# Design review: a minibinder against a Strongyloidea malate/L-lactate dehydrogenase

Target sequence, possibly a single domain of the dehydrogenase: MIIKKTFDESKEIVVSKKELRLFVLNCLEKVACSVAHAQQLADILICSDYRGHYSHGLNRLHVYVNDLAEKSTERDGEPTIIKQKGSTAWVDGCNLLGPVVGNFCMKLAIQKVRIFFTRRQHTRSRKFLVVVFR

Starting design, a 94-residue minibinder: DDDDDDDDDDWVRLRITTGFVKNMAKLARAVPVDKAIVVKLLKDKKAREAYLDKARKVLEKATNSKDPDKASFQELMELILLAAMALSGVFDLQ

## The site

The binder's first strand pairs with the target's strand at I13 to V15. Its first helix lies against target L58, N59 and H62, and its fourth helix meets target E19 and F23. The structures and binding outcomes described here are all computational predictions, not measurements.

Each variant is built on the current lead, initially the starting design, and compared with it. Swaps always refer to binder residues.

## Helix 1 and the flanking loops

Relative to the current lead, N23R is not predicted to alter the association with the target. In helix 1, the binder's asparagine hydrogen-bonds to target N59 and H62, whereas arginine only packs against them. New contacts elsewhere, including a backbone hydrogen bond from binder R13 to target Y54, may offset the loss. N23 stays.

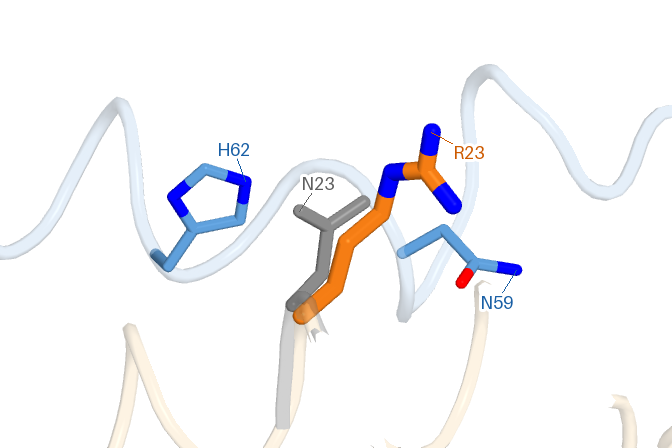
N23R beside target N59 and H62, with the old side chain in gray, the new one in orange and target residues in blue. Dashes in these pictures mark polar contacts in a single prediction; some don't hold up in repeat predictions, and the text doesn't count them.

Under G19L+A71L, predicted affinity holds steady. Binder position 19, in helix 1, only grazes target N59 as either residue. The leucine at loop position 71 comes near target I13 to V15 and E19 without settling against them. The added hydrophobic bulk seems to find little to bury, and neither swap is kept.

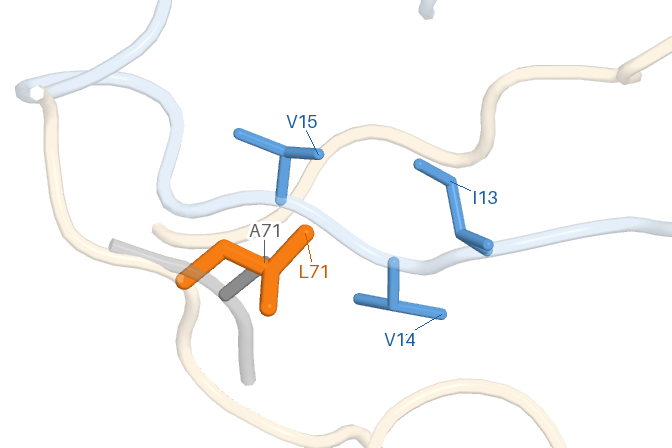
A71L with target I13, V14 and V15.

The A30K variant looks, in the model, like neither a better nor a worse binder than the current lead. Alanine in this binder loop hardly reaches the target, while lysine packs against target V65, N66 and A69 and forms a salt bridge with E70. Exposed salt bridges compete with water, which may be why the extra contact brings no gain. A30 stays.

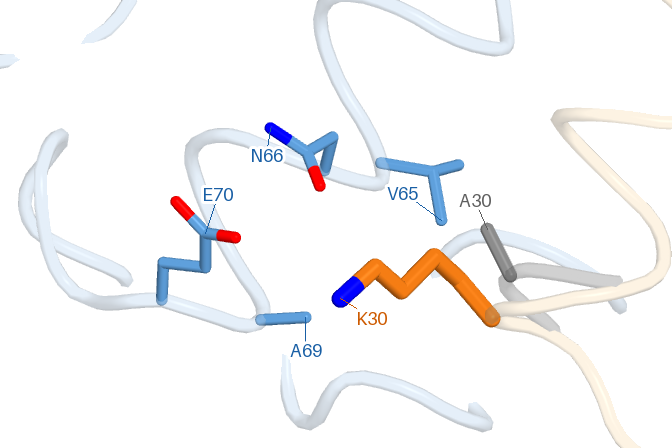
A30K with target V65, N66, A69 and E70.

## Helix 4 and the paired strands

F73M is expected to leave the binder holding the target just as tightly. In helix 4, phenylalanine packs on target E19 and F23 and makes a backbone hydrogen bond to E19. Methionine gives up that bond and F23 but reaches target V15 and L20, apparently an even trade in this background. F73 stays.

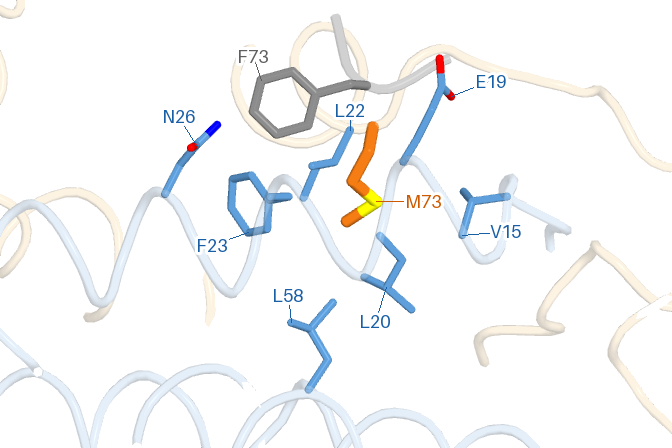
F73M with target V15, E19, L20, F23 and L58.

Compared with the current lead, V12L leaves the predicted association unchanged. Both residues keep the strand's backbone pairing with target V15 and pack on target K17 and L20. Leucine exchanges contact with target D49 for V15 and Y50, suggesting room for either aliphatic shape. V12 stays.

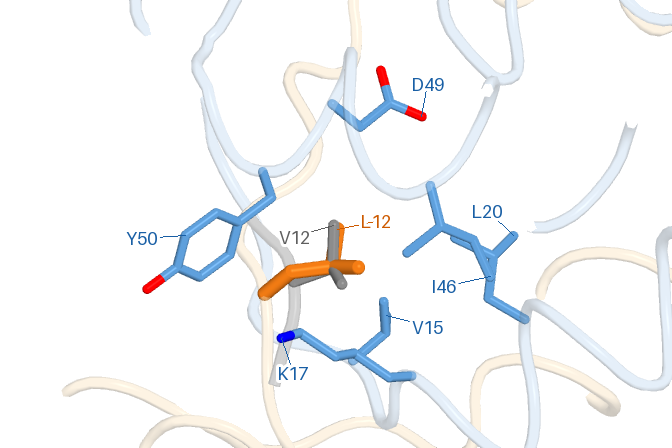
V12L with target V15, K17, L20, D49 and Y50.

Under W11Y, predicted affinity goes up. Both rings lie across target V14, V15 and S16, so the local contacts do not explain the gain. Elsewhere, binder V12 picks up target Y50 and binder L59 picks up target K11. The smaller ring may let the strand seat more comfortably. This variant becomes the current lead.

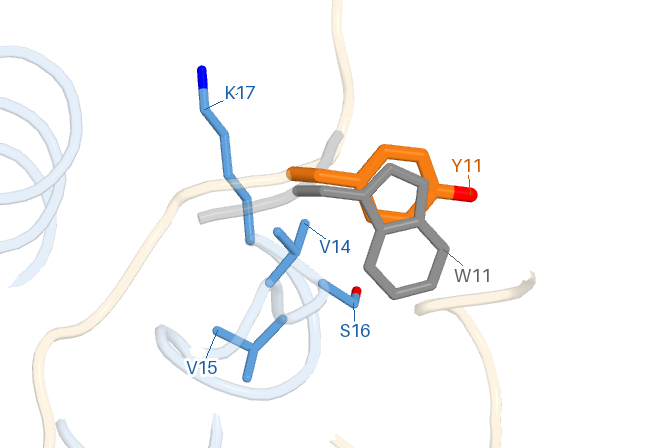
W11Y with target V14, V15, S16 and K17.

## The L58 patch and the interface rim

The M24I+A71V variant looks like a better binder than the current lead in the predictions. Isoleucine in helix 1 packs on target L58 as methionine does, and loop position 71 has no steady target contact before or after. Farther along, binder K26 and R29 gain hydrogen bonds to target N66, and R29 packs on target V65. The helix may sit more favorably, though neither swap can be credited alone. Both are carried forward.

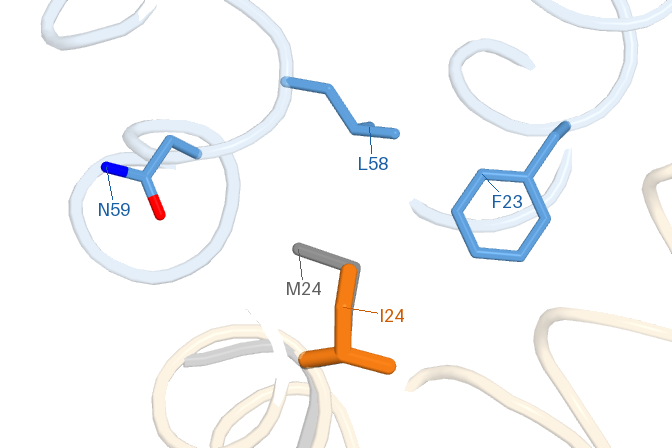
M24I with target F23, L58 and N59.

D9L+P68F probably leaves the binder attached less tightly, according to the model. In the loop before the binder's strand, leucine keeps the backbone hydrogen bond to target K17 but cannot replace aspartate's bond to target Y50. At loop position 68, phenylalanine packs on target V14 just as proline does. Either the missing polar bond or the loss of proline's rigidity could be responsible, and both swaps are dropped.

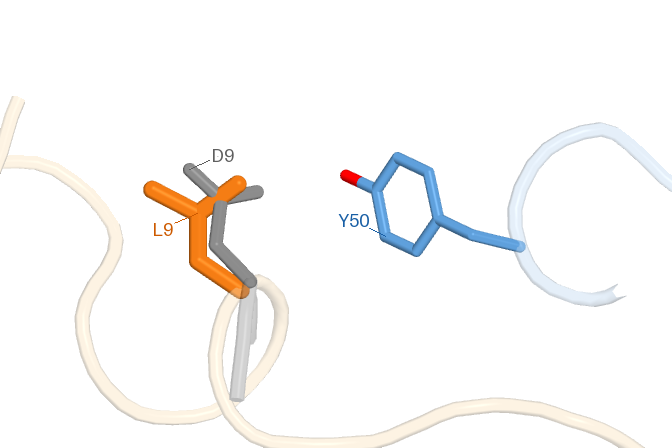
D9L beside target Y50.

Relative to the current lead, K70R greatly weakens the predicted association. Neither side chain in this binder loop makes steady contact with the target, and the charge is the same, so nothing local explains the result. The visible losses are remote: binder K26 loses its bond to target N66, and binder R29 leaves target V65 and A69. An indirect shift in the fold or its placement is possible. K70 stays.

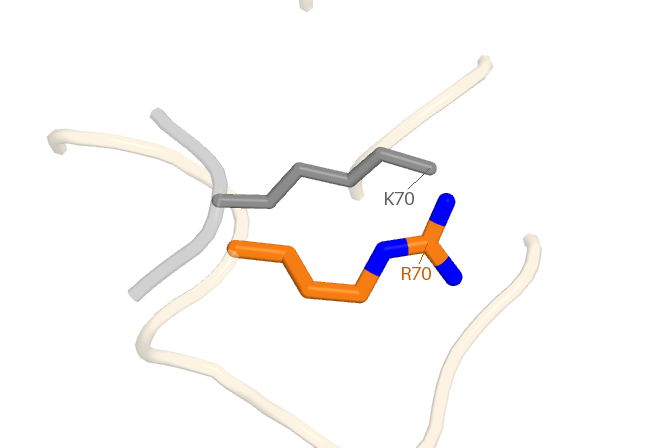
K70R, with no target residue near enough to be drawn.

Under N23H+F73M, predicted affinity falls sharply. Histidine keeps the hydrogen bonds to target N59 but loses the one to H62. In the current lead, binder F73 spans target V15, E19, L20, F23 and L58, while methionine reaches only E19 and L20. The binder's bonds to target N66 also disappear. F73M alone is neutral in the starting design, so the cost could come from histidine, from the combination, or from a ring that matters more now. Neither swap is kept.

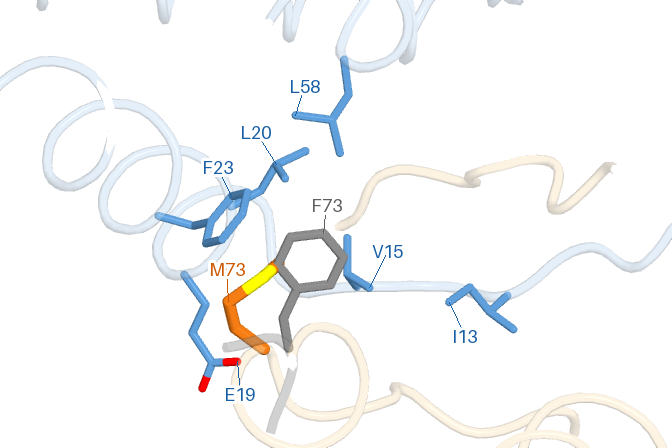
F73M with target V15, E19, L20, F23 and L58.

## The strand and helix 1 contacts

The modelled D10N variant looks no better and no worse a binder than the current lead. This binder loop residue meets target K17 backbone to backbone, and asparagine preserves that hydrogen bond. The negative charge therefore seems dispensable, but D10 stays.

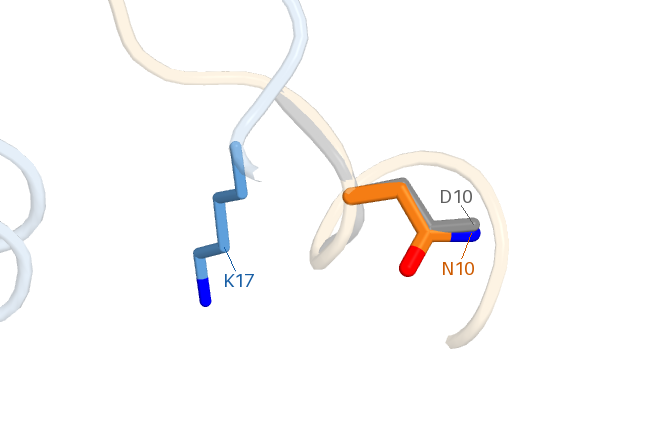
D10N beside target K17.

I24L is expected to leave the binder holding the target less tightly. Isoleucine packs on target L58, whereas leucine makes no steady target contact, and binder K26 and R29 lose their bonds to target N66. The two side chains are isomers, so shape is the likely issue. Methionine also reaches L58, which suggests that making the contact matters more than any particular branching. I24 stays.

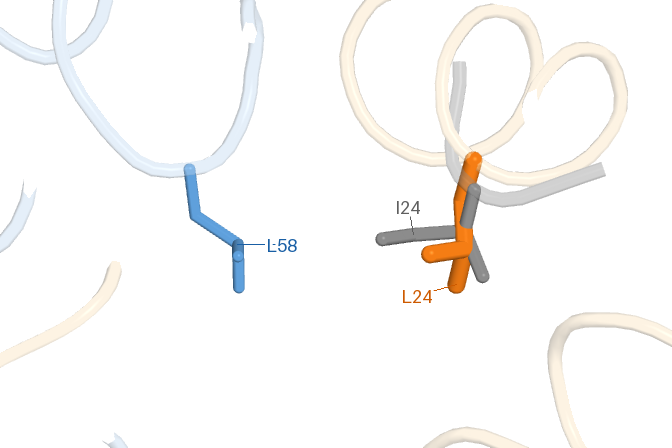
I24L beside target L58.

Against the current lead, F20P weakens the predicted association by a large margin. Phenylalanine in helix 1 packs on target L58 and N59, and proline makes no steady contact. Proline also lacks a backbone NH and can distort a helix, which would fit the loss of hydrogen bonds from binder N23 to target H62 and from binder R29 to target N66. F20 stays.

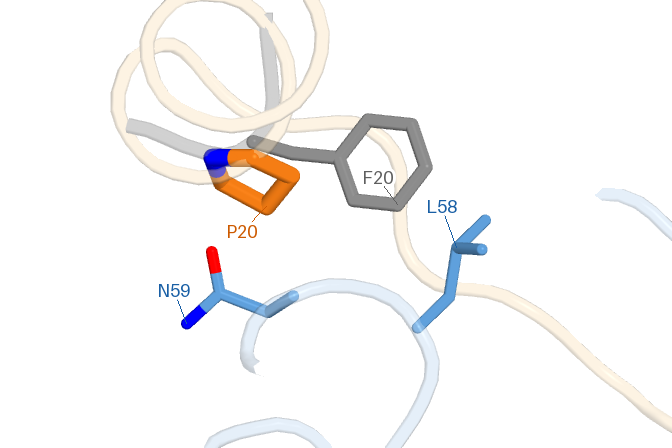
F20P with target L58 and N59.

Under the reversion Y11W, predicted affinity goes down. Tryptophan again covers target V14 to S16, but binder R13 loses its backbone bond to target Y54, and binder K26 its bond to target N66. The predictions thus prefer tyrosine in both backgrounds, perhaps through its effect on how the whole binder sits. Y11 stays.

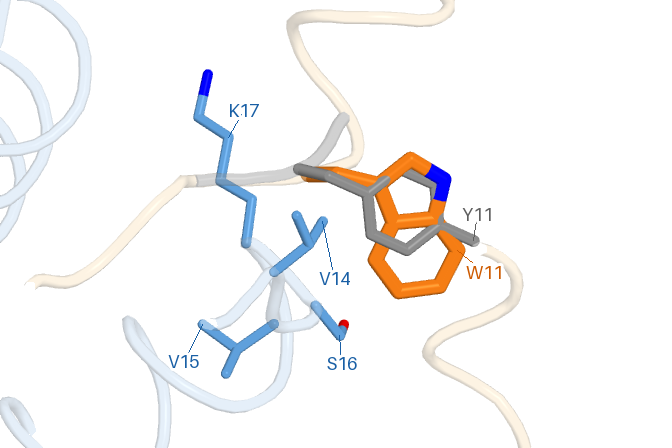
Y11W with target V14, V15, S16 and K17.

## Helix 3 and the target's N-terminal segment

The T63Q variant looks like a better binder than the current lead, as computed. Threonine in helix 3 packs on target K11. The longer glutamine keeps that contact, adds target I13 and hydrogen-bonds to the backbone of target D8. Binder T18 also gains bonds to target E9, while binder I16 gives up its backbone pairing with target K11. An amide with this reach plausibly suits the exposed backbone of the target's loop. This variant becomes the current lead.

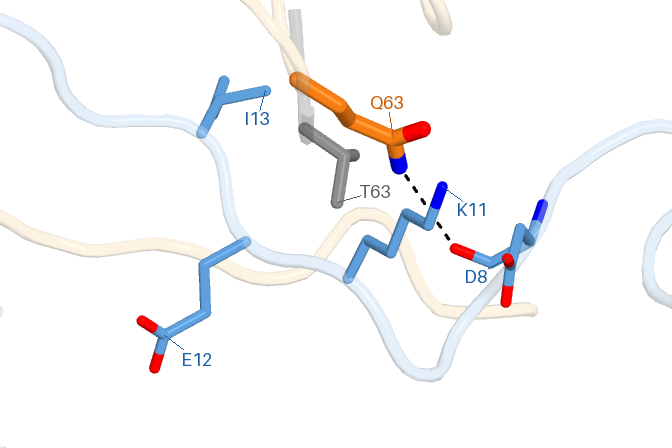
T63Q with target D8, K11, E12 and I13.

V21I+A30I is predicted to leave the binder attached much less tightly. In helix 1, valine packs on target I3 and F7, while isoleucine keeps only F7. At position 30, isoleucine adds target K30 and V65 to alanine's contact with C27, yet the neighboring bonds to target N66 vanish. Crowding is possible, although lysine at 30 is tolerated in the starting design, so size alone is a poor explanation. The swaps cannot be separated, and both are dropped.

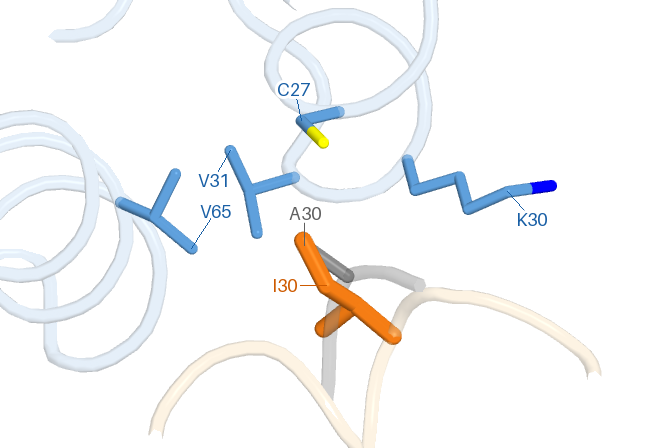
A30I with target C27, K30, V31 and V65.

## The resulting design

The best design overall carries W11Y+M24I+T63Q+A71V. It is predicted to bind far better than the starting design, and its modelled interface is a confident one.

Final sequence: DDDDDDDDDDYVRLRITTGFVKNIAKLARAVPVDKAIVVKLLKDKKAREAYLDKARKVLEKAQNSKDPDKVSFQELMELILLAAMALSGVFDLQ

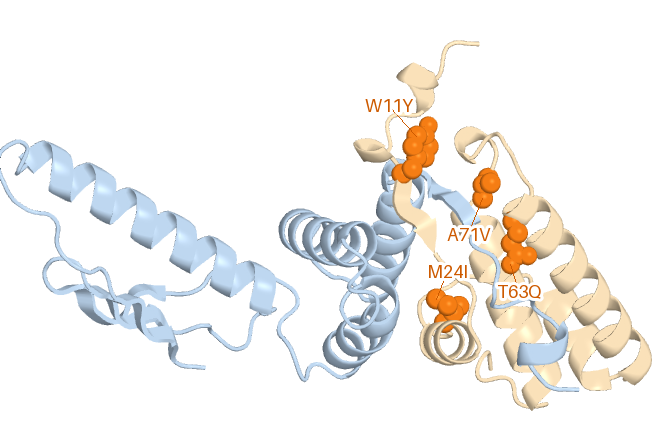
The final complex, with the target in pale blue, the binder in pale orange and side chains that differ from the start as orange spheres.

## What this target wants

The predictions favor a binder strand paired with target I13 to V15, with tyrosine over tryptophan at binder position 11 and an aliphatic residue at 12. Binder Q63 supplies a long polar side chain for the backbone of target D8.

Hydrophobic packing carries much of the rest. The predictions favor keeping binder F20 and a residue at 24 that reaches target L58, with isoleucine the best supported. Binder L27 and F73 cover the surface around target F23, and binder V21 meets target I3 and F7. Among polar residues, binder D9 and N23 are reasonable to retain, though neither is shown to be essential. Hydrogen bonds from binder K26 and R29 to target N66 are worth watching, since most variants predicted to be weaker lose at least one, whether as cause or symptom.

The predictions argue against proline at binder position 20, leucine at 24 and arginine at 70, and against the pairs D9L+P68F, N23H+F73M and V21I+A30I. Extra contacts at the rim do not reliably improve predicted binding, and even a conservative swap with no target contact can be costly.